Engineer: The target is a NifU N-terminal domain-containing protein of the NIF FeS cluster assembly system, from Desulfomicrobium.

Its sequence is: MSMTEEEFEILVFDPPHLGMPGRPSSCGRCENVEGFVEIFVTVEDGRIIDTGFLTNIPGDGLACASMCCEASVGLTLPEASALGEEACLDKLPSTARERMSRAGITELCLRAMEQALTGAAAGSS

The starting design, a 63-residue minibinder, is: MTFEELVELVREELKKDDPGDEAARELFIEENEPVIRQLFERYGHDPEKILRQMIEYYRNQRR

This is the structural model for those sequences.
């Protein structure tokens, strides 16, 4: 089920969702000793229509944030909030996932996304 | 254009957006240089896109 190391290198070089989306509804940001991840969501009618991320963590940070954003696009806020690590990262090679876990990058990305989704939900009504 | 030229464009646009706080602008550039570099490596042929993103990101941090 997971991508090859060569496919992973392509992902890192051209990660989907890099940058800010137009008119973000909310964002979340987390950091540790490796650096930071910031995730933005654009929400219309309770559904994520666009996502973006910025990070100063190269390689694994780019890939992890990109996959969390990719997994969330098109979902409702409750659906996206129900995603876990596996749903976001199951396509990544096990070696990359192990590195991300050890470095705390997985936790940064999941918490930044959770923060963005919580903010978007609080802003609705 | 070079990366260094792009960083100078970012600095000039931040100064137009927030003229009174040089320390905040310089700290933002210093802390986010890796972000600007990653954007430049991928979107350097469209520097206006990068500038818009950096200005919006600066504004987001300042509110």
């Amino acid at each position: 089920m997971s991508m090859t190391e060569e496919e992973f290198e392509i992902l890192v070089f051209d990660p989907p969702h890099l940058g800010m989306p137009g008119r973000p509804s909310s964002c979340g940001r987390c950091e540790n000793v490796e650096g930071f991840v910031e995730i933005f969501v654009t929400v219309e009618d309770g559904r994520i229509i666009d996502t973006g991320f910025l990070t100063n963590i190269p390689g694994d940070g780019l890939a992890c944030a990109s996959m969390c954003c990719e997994a969330s696009v098109g979902l409702t806020l409750p659906e996206a909030s129900a995603l876990g690590e596996e749903a976001c990262l199951d396509k990544l090679p096990s070696t990359a996932r192990e590195r991300m876990s050890r470095a705390g990058i997985t936790e940064l990305c999941l918490r930044a996304m959770e923060q963005a989704l919580t903010g978007a939900a609080a802003g609705s009504s | 254009m070079t990366f260094e030229e792009l960083v100078e464009l970012v600095r000039e646009e931040l100064k137009k957006d927030d003229p009174g706080d040089e320390a905040a602008r310089e700290l933002f550039i210093e802390e986010n240089e890796p972000v600007i570099r990653q954007l430049f490596e991928r979107y350097g042929h469209d520097p206006e896109k990068i500038l818009r993103q950096m200005i919006e990101y600066y504004r987001n941090q300042r509110r």

How does it sit?

Analyst: Every structure and binding effect here is computed, and however plausible, none is measured. On the binder's second helix, Pro34 meets target Asn56, Val35 lies against target Phe36, Leu54 and Asn56, Gln38 touches target Leu62, Leu39 touches target Leu18, and Arg42 hydrogen-bonds to the target backbone. On the third helix, Gln53 and Glu56 meet the target loop at Gly19 and Met20, while Tyr57 reaches across the target's strands. This design is our first incumbent.

Engineer: What does Pro34Trp/Val35Ile do? Both original residues touch target Asn56, and the valine also meets target Phe36 and Leu54.

Analyst: This mutant is a far poorer predicted binder, with no reliable placement on the target. Added bulk may crowd the interface, though the pair doesn't show which change is responsible.

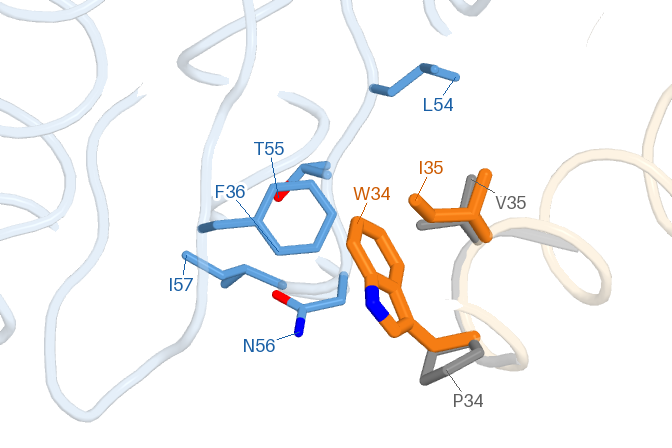
Pro34Trp/Val35Ile is overlaid on the earlier pose near target Phe36, Leu54 and Asn56, with old side chains gray, new ones orange and target residues blue. Only one of the repeated predictions is pictured each time, with dashes for its possible hydrogen bonds; the text goes by what most predictions agree on, which may be fewer bonds.

Engineer: And Met54Ile/Tyr57His? Binder Met54 only grazes target Leu54. Binder Tyr57 rests against target Met20, Glu38, Phe40 and Leu54, and hydrogen-bonds to target Arg29 and Glu38.

Analyst: The pair is computed to be strongly unfavorable, and its pose is uncertain. The smaller, more polar histidine may cover that largely hydrophobic patch badly, but the branched isoleucine could also disturb the helix.

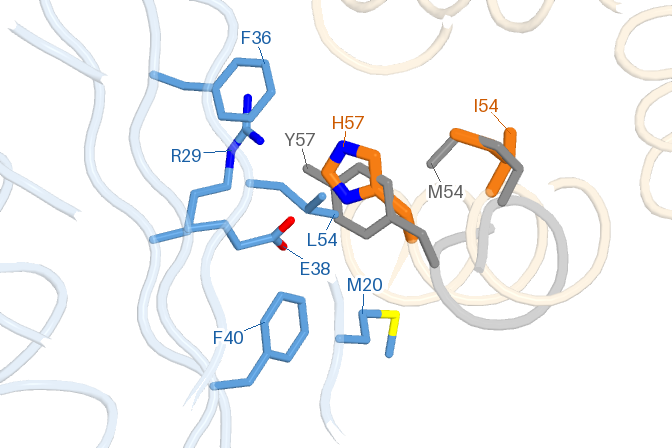
Met54Ile/Tyr57His is shown with target Met20, Arg29, Glu38, Phe40 and Leu54.

Engineer: What about Glu31His, where the glutamate just brushes target Asn56?

Analyst: That gives a poorer predicted binder. The histidine makes no lasting contact with the target, and with so little there to lose, the contacts don't explain the decline.

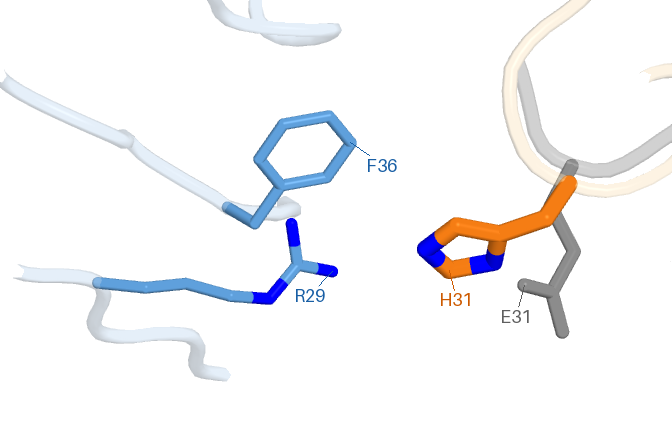
Glu31His appears beside target Arg29 and Phe36.

Engineer: Binder Arg42 hydrogen-bonds to the backbone of target Val12 and Phe13 and leans on target Pro15, while binder Tyr43 skims target Leu18. How does Arg42Asp/Tyr43Trp fare?

Analyst: It is computed to be very unfavorable, and no dependable pose emerges. Aspartate is short and cannot donate arginine's hydrogen bonds, a plausible cause, although the bulky tryptophan may contribute.

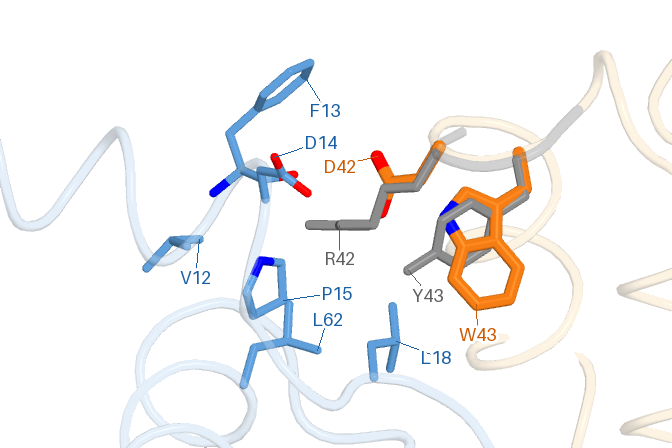
Arg42Asp/Tyr43Trp is overlaid on the earlier pose beside target Val12, Phe13, Asp14, Pro15 and Leu18.

Engineer: Take Gln38Asn/Glu56Ala. The glutamine touches target Leu62, and the glutamate target Met20.

Analyst: The result is a much poorer predicted binder that cannot be placed with confidence. Both side chains get shorter, so each helix may lose some reach toward the target.

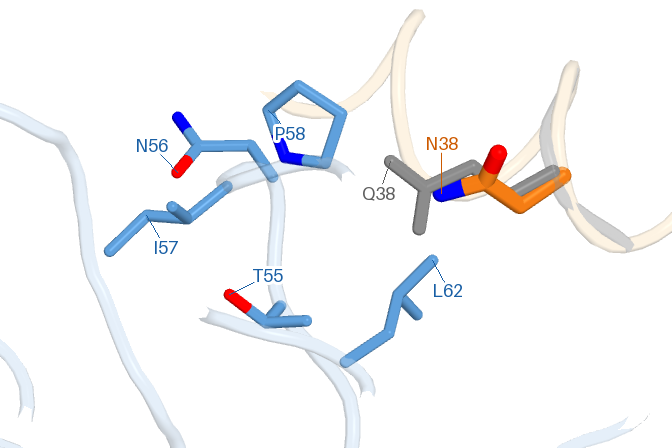
Gln38Asn is overlaid on the earlier pose near target Asn56, Pro58 and Leu62.

Engineer: Does Asn32Gln matter? The asparagine makes only glancing contact with target Phe36.

Analyst: The change is computed to be unfavorable. Glutamine touches that ring just as lightly, so the contacts offer no explanation.

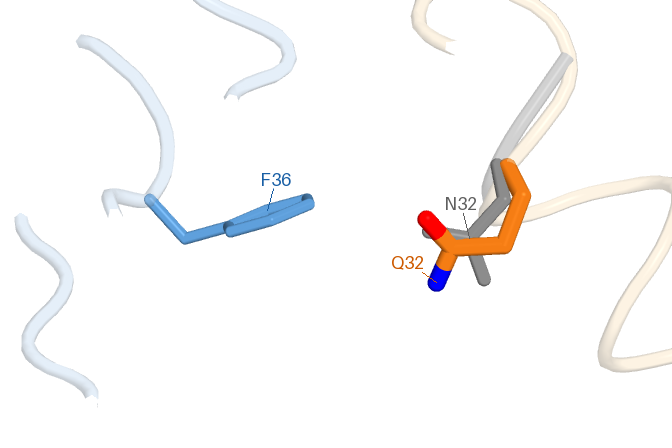
Asn32Gln is shown next to target Phe36.

Engineer: What happens with Pro34Tyr/Tyr57Thr? It replaces the proline on target Asn56 and the tyrosine that spans the target's strands.

Analyst: It makes a far poorer predicted binder. Binder Tyr34 meets target Asn56 and Pro58, but binder Thr57 keeps only target Leu54. Despite some gains elsewhere, binder Gln38 loses target Leu62, and binder Arg42 loses target Val12 and Pro15. Removing the ring at 57 is a likely cost, though it isn't isolated.

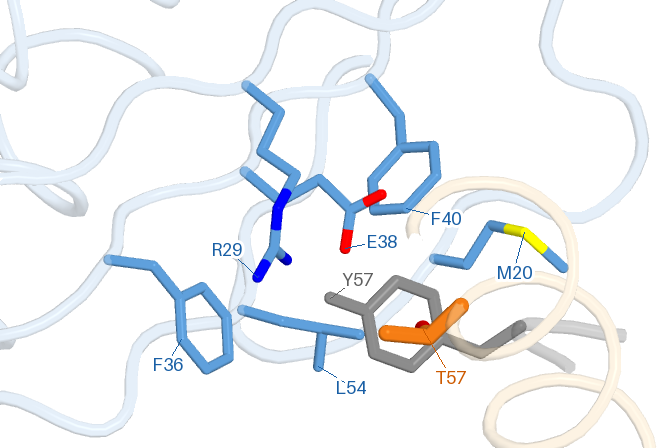
Tyr57Thr is shown among target Met20, Arg29, Glu38, Phe40 and Leu54.

Engineer: And Asn60Tyr? The asparagine sits at the fringe of target Cys27, Glu38 and Phe40.

Analyst: This one is computed to be unfavorable, even though tyrosine lies against target Met20, Pro24, Cys27 and Phe40. More contact doesn't guarantee improvement. Perhaps the hydroxyl is partly buried without a partner.

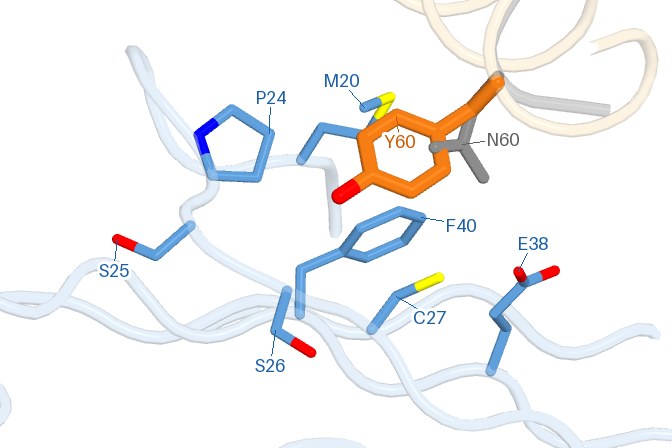
Asn60Tyr appears with target Met20, Pro24, Cys27, Glu38 and Phe40.

Engineer: What does Val35Ile do alone, where valine sits against target Phe36, Leu54 and Asn56?

Analyst: The mutant is a much poorer predicted binder, with no trustworthy pose. Isoleucine adds just one methylene, which suggests a tight fit. This change could by itself account for the Pro34Trp/Val35Ile result.

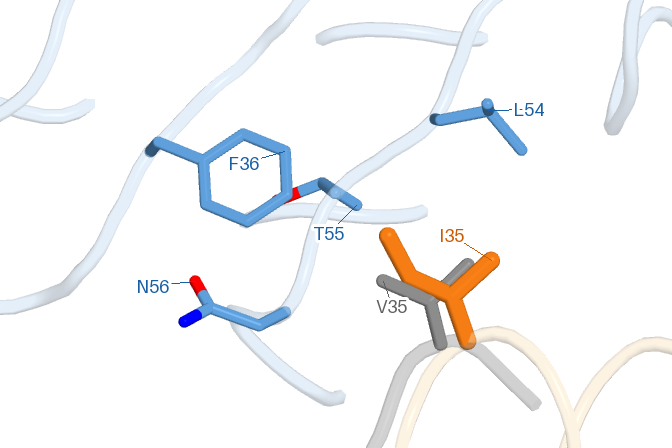
Val35Ile is shown against target Phe36, Leu54, Thr55 and Asn56.

Engineer: Consider Arg42Lys/Tyr57Phe. The arginine bonds to the backbone of target Val12 and Phe13, and the tyrosine to target Arg29 and Glu38.

Analyst: Together they are computed to be favorable, and this mutant becomes the incumbent. Binder Lys42 forms a salt bridge with target Asp14, hydrogen-bonds to the backbone of target Pro15 and touches target Leu18. Binder Phe57 gives up the hydrogen bonds and settles on target Phe36, Phe40 and Leu54. Binder Leu39 also gains target Leu54, and binder Tyr43 bonds to the backbone of target Leu18. Charge pairing and a nonpolar ring on a hydrophobic patch may both help, but neither can take sole credit.

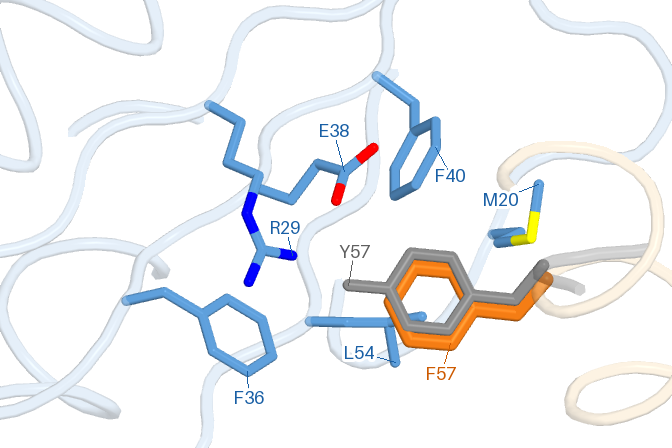
Tyr57Phe is shown with target Arg29, Phe36, Glu38, Phe40 and Leu54.

Engineer: On that incumbent, what about Val35Ile/Leu39Phe? The valine still meets target Phe36, Leu54 and Asn56, and the leucine spans target Leu18 and Leu54.

Analyst: A far poorer predicted binder results, without a convincing pose. That fits the apparent crowding from Val35Ile alone, so it says little about phenylalanine at 39.

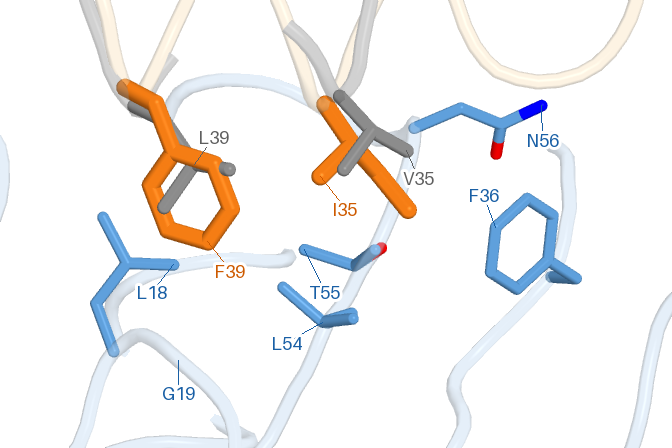
Val35Ile/Leu39Phe is overlaid on the earlier pose near target Leu18, Phe36, Leu54 and Asn56.

Engineer: In the incumbent, binder Asn60 hydrogen-bonds to target Glu38. How does Asn60Trp fare?

Analyst: It yields a better predicted binder and is carried forward. Tryptophan trades that bond for contact with target Met20, Pro24, Ser26, Cys27 and Phe40. Nearby, binder Gln53, Glu56 and Phe57 gain target Met20, Pro24 and Glu38, respectively. The broad indole may fit this surface better than tyrosine does, but the tyrosine mutant lacks Lys42 and Phe57, so the background could matter too.

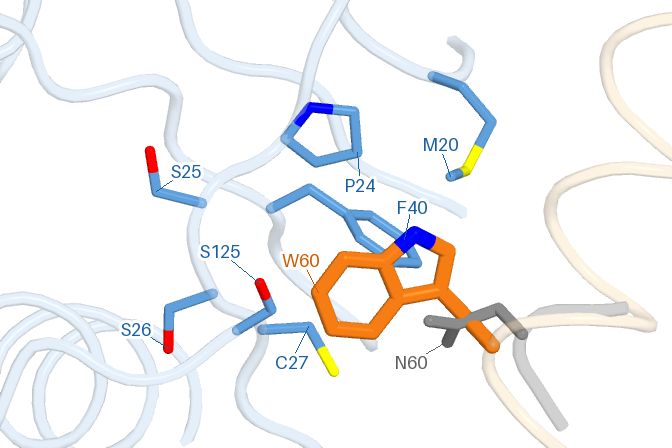
Asn60Trp appears with target Met20, Pro24, Ser26, Cys27 and Phe40.

Engineer: And Lys42Met? The lysine pairs with target Asp14, bonds to the backbone of target Pro15 and touches target Leu18.

Analyst: That change is computed to be strongly unfavorable. Methionine touches target Phe13, Pro15, Leu18 and Leu62, but the salt bridge and hydrogen bond vanish. Binder Gln38, Leu39 and Tyr43 also lose interactions. Since this change stands alone, it suggests that position 42 needs a positively charged hydrogen-bond donor more than extra hydrophobic contact.

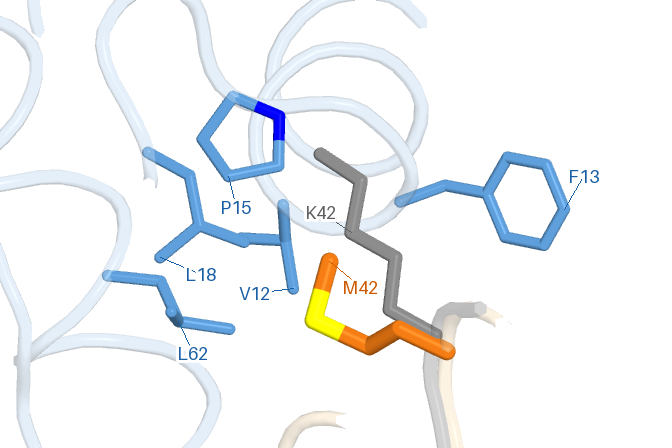
Lys42Met is shown near target Phe13, Pro15, Leu18 and Leu62, with the old binder overlaid on the new pose.

Engineer: What of Pro34Gly/Glu41Arg? The proline rests on target Asn56, and the glutamate has no consistent target contact.

Analyst: The pair is computed to be favorable, and both changes join the incumbent. Glycine only skims target Thr55 and Asn56, and arginine target Pro58 and Leu62. Binder Val35 shifts from target Asn56 to Thr55, and binder Gln38 gains target Asn56 and Pro58, while binder Glu56 loses target Pro24 and binder Phe57 loses target Phe36. Removing the proline ring may let the helix reseat, or the charge reversal may suit this acidic target.

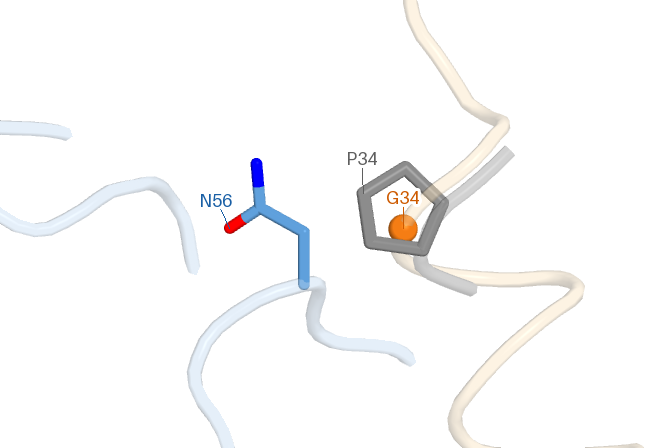
Pro34Gly is shown beside target Asn56.

Engineer: How about Glu31Val/Glu56Ile? Binder Glu31 now grazes target Phe36, and binder Glu56 lies on target Met20.

Analyst: This is a poorer predicted binder. The new side chains make much the same contacts, and binder Gln38 loses target Asn56. The changes may sacrifice helix-friendly polar residues without burying more surface.

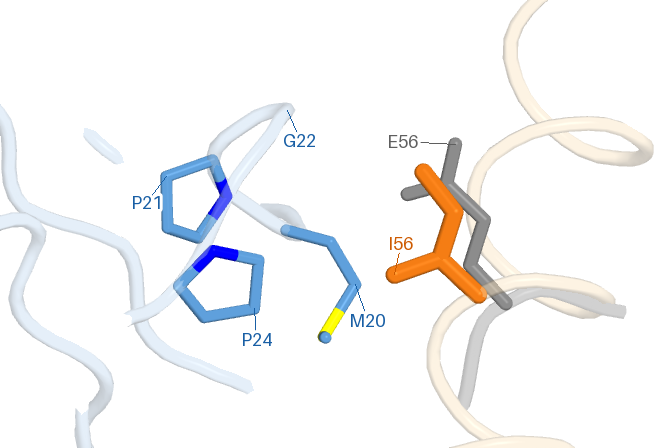
Glu56Ile appears along target Met20, Pro21, Gly22 and Pro24.

Engineer: Binder Tyr43 touches target Leu18 and bonds to its backbone, while binder Gln61 brushes target Arg29 and Glu38. What does Tyr43Leu/Gln61Tyr do?

Analyst: It is computed to be unfavorable. Neither replacement keeps a steady hold on the target. Losing the hydrogen bond at 43 is a likely cause, though the change at 61 may share the blame.

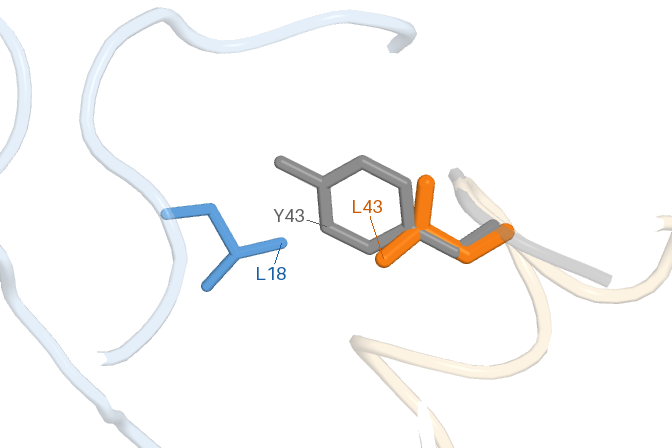
Tyr43Leu is shown with target Leu18.

Engineer: And Gly34Ser/Trp60Asn? The glycine lightly touches target Thr55 and Asn56, and the tryptophan covers target Pro24, Ser26, Cys27 and Phe40.

Analyst: The mutant is a much poorer predicted binder. Serine hydrogen-bonds to the backbone of target Asn56, and asparagine to target Glu38, but the indole's coverage is gone. Binder Val35 slips back from target Thr55 to Asn56, and binder Gln38 loses target Asn56 and Pro58. The new bonds apparently don't repay the lost packing, and either change could contribute.

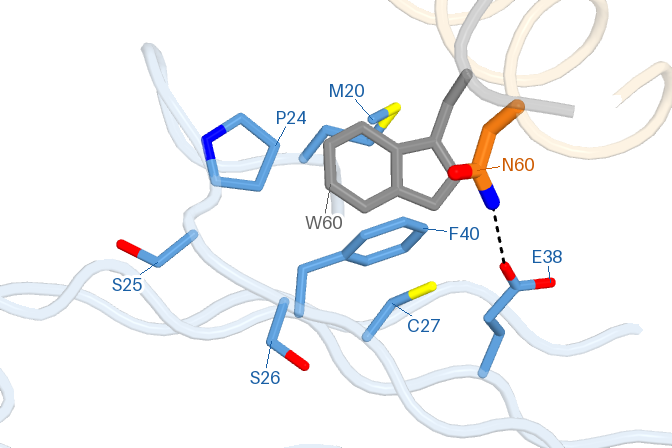
Trp60Asn appears among target Pro24, Ser26, Cys27, Glu38 and Phe40.

Engineer: What about Tyr43Ile alone, replacing the tyrosine bonded to the backbone of target Leu18?

Analyst: The change is computed to be unfavorable. Isoleucine makes no stable target contact, binder Gln38 loses target Asn56, and binder Leu39 loses target Leu54. Like leucine, it probably lacks the reach and the hydroxyl to hold this loop.

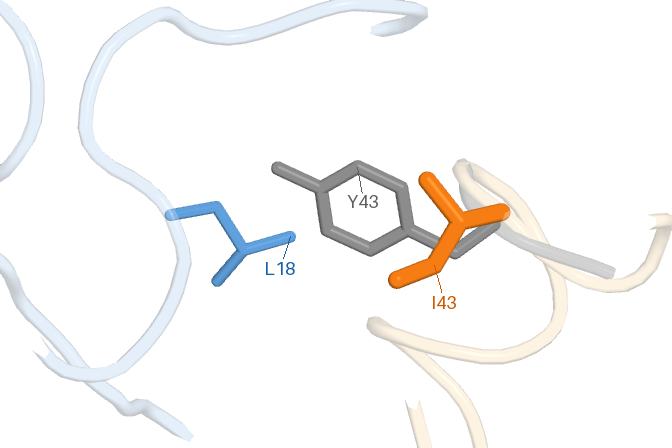
Tyr43Ile is shown beside target Leu18.

Engineer: And Gln38Glu? The binder's glutamine lies against target Asn56, Pro58 and Leu62.

Analyst: It is computed to be about neutral, so the incumbent stays. Glutamate keeps target Pro58 and Leu62 but loses target Asn56. Length may matter more than charge here, which would fit the earlier mutant carrying the shorter asparagine, though that one has another change too.

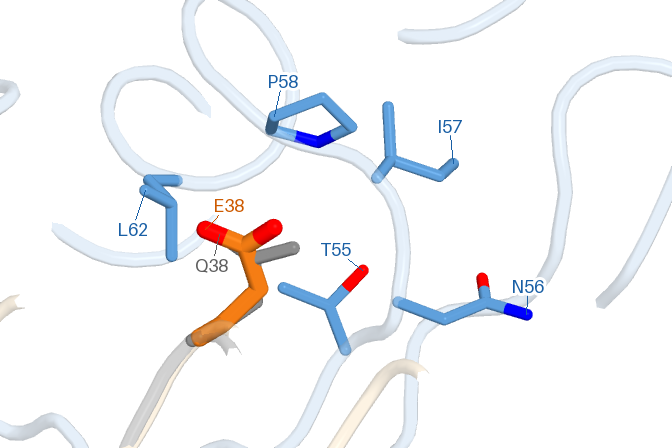
Gln38Glu appears with target Asn56, Pro58 and Leu62.

Engineer: Which design comes out best overall?

Analyst: The incumbent carrying Pro34Gly/Glu41Arg/Arg42Lys/Tyr57Phe/Asn60Trp is a far better predicted binder than the start, with a confidently modelled interface.

Its sequence is: MTFEELVELVREELKKDDPGDEAARELFIEENEGVIRQLFRKYGHDPEKILRQMIEFYRWQRR

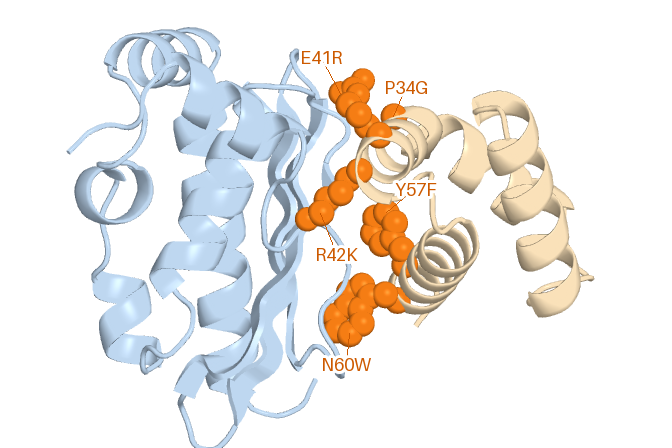
The whole final complex shows the target in pale blue and the binder in pale orange, with side chains that differ from the start as orange spheres.

Engineer: So what does this target want from a binder?

Analyst: On the binder's second helix, the predictions favor a compact valine at 35 against target Phe36, Leu54 and Thr55, a glutamine-length side chain at 38 reaching target Pro58 and Leu62, and leucine at 39 between target Leu18 and Leu54. They favor lysine at 42 to pair with target Asp14, and tyrosine at 43 to bond to the backbone of target Leu18. Binder Gly34 and Arg41 are supported only as a pair.

On the third helix, they favor aromatic coverage: phenylalanine at 57, which arrives together with Lys42, on target Phe40 and Leu54, and tryptophan at 60 across target Pro24, Ser26, Cys27 and Phe40. Binder Gln53 and Glu56 hold the loop around target Met20.

The predictions argue against extra bulk at binder position 35, loss of the positive charge at 42 and aliphatic replacements at 43. Less certainly, because the changes come paired, they also discourage smaller polar residues in place of the rings at 57 and 60.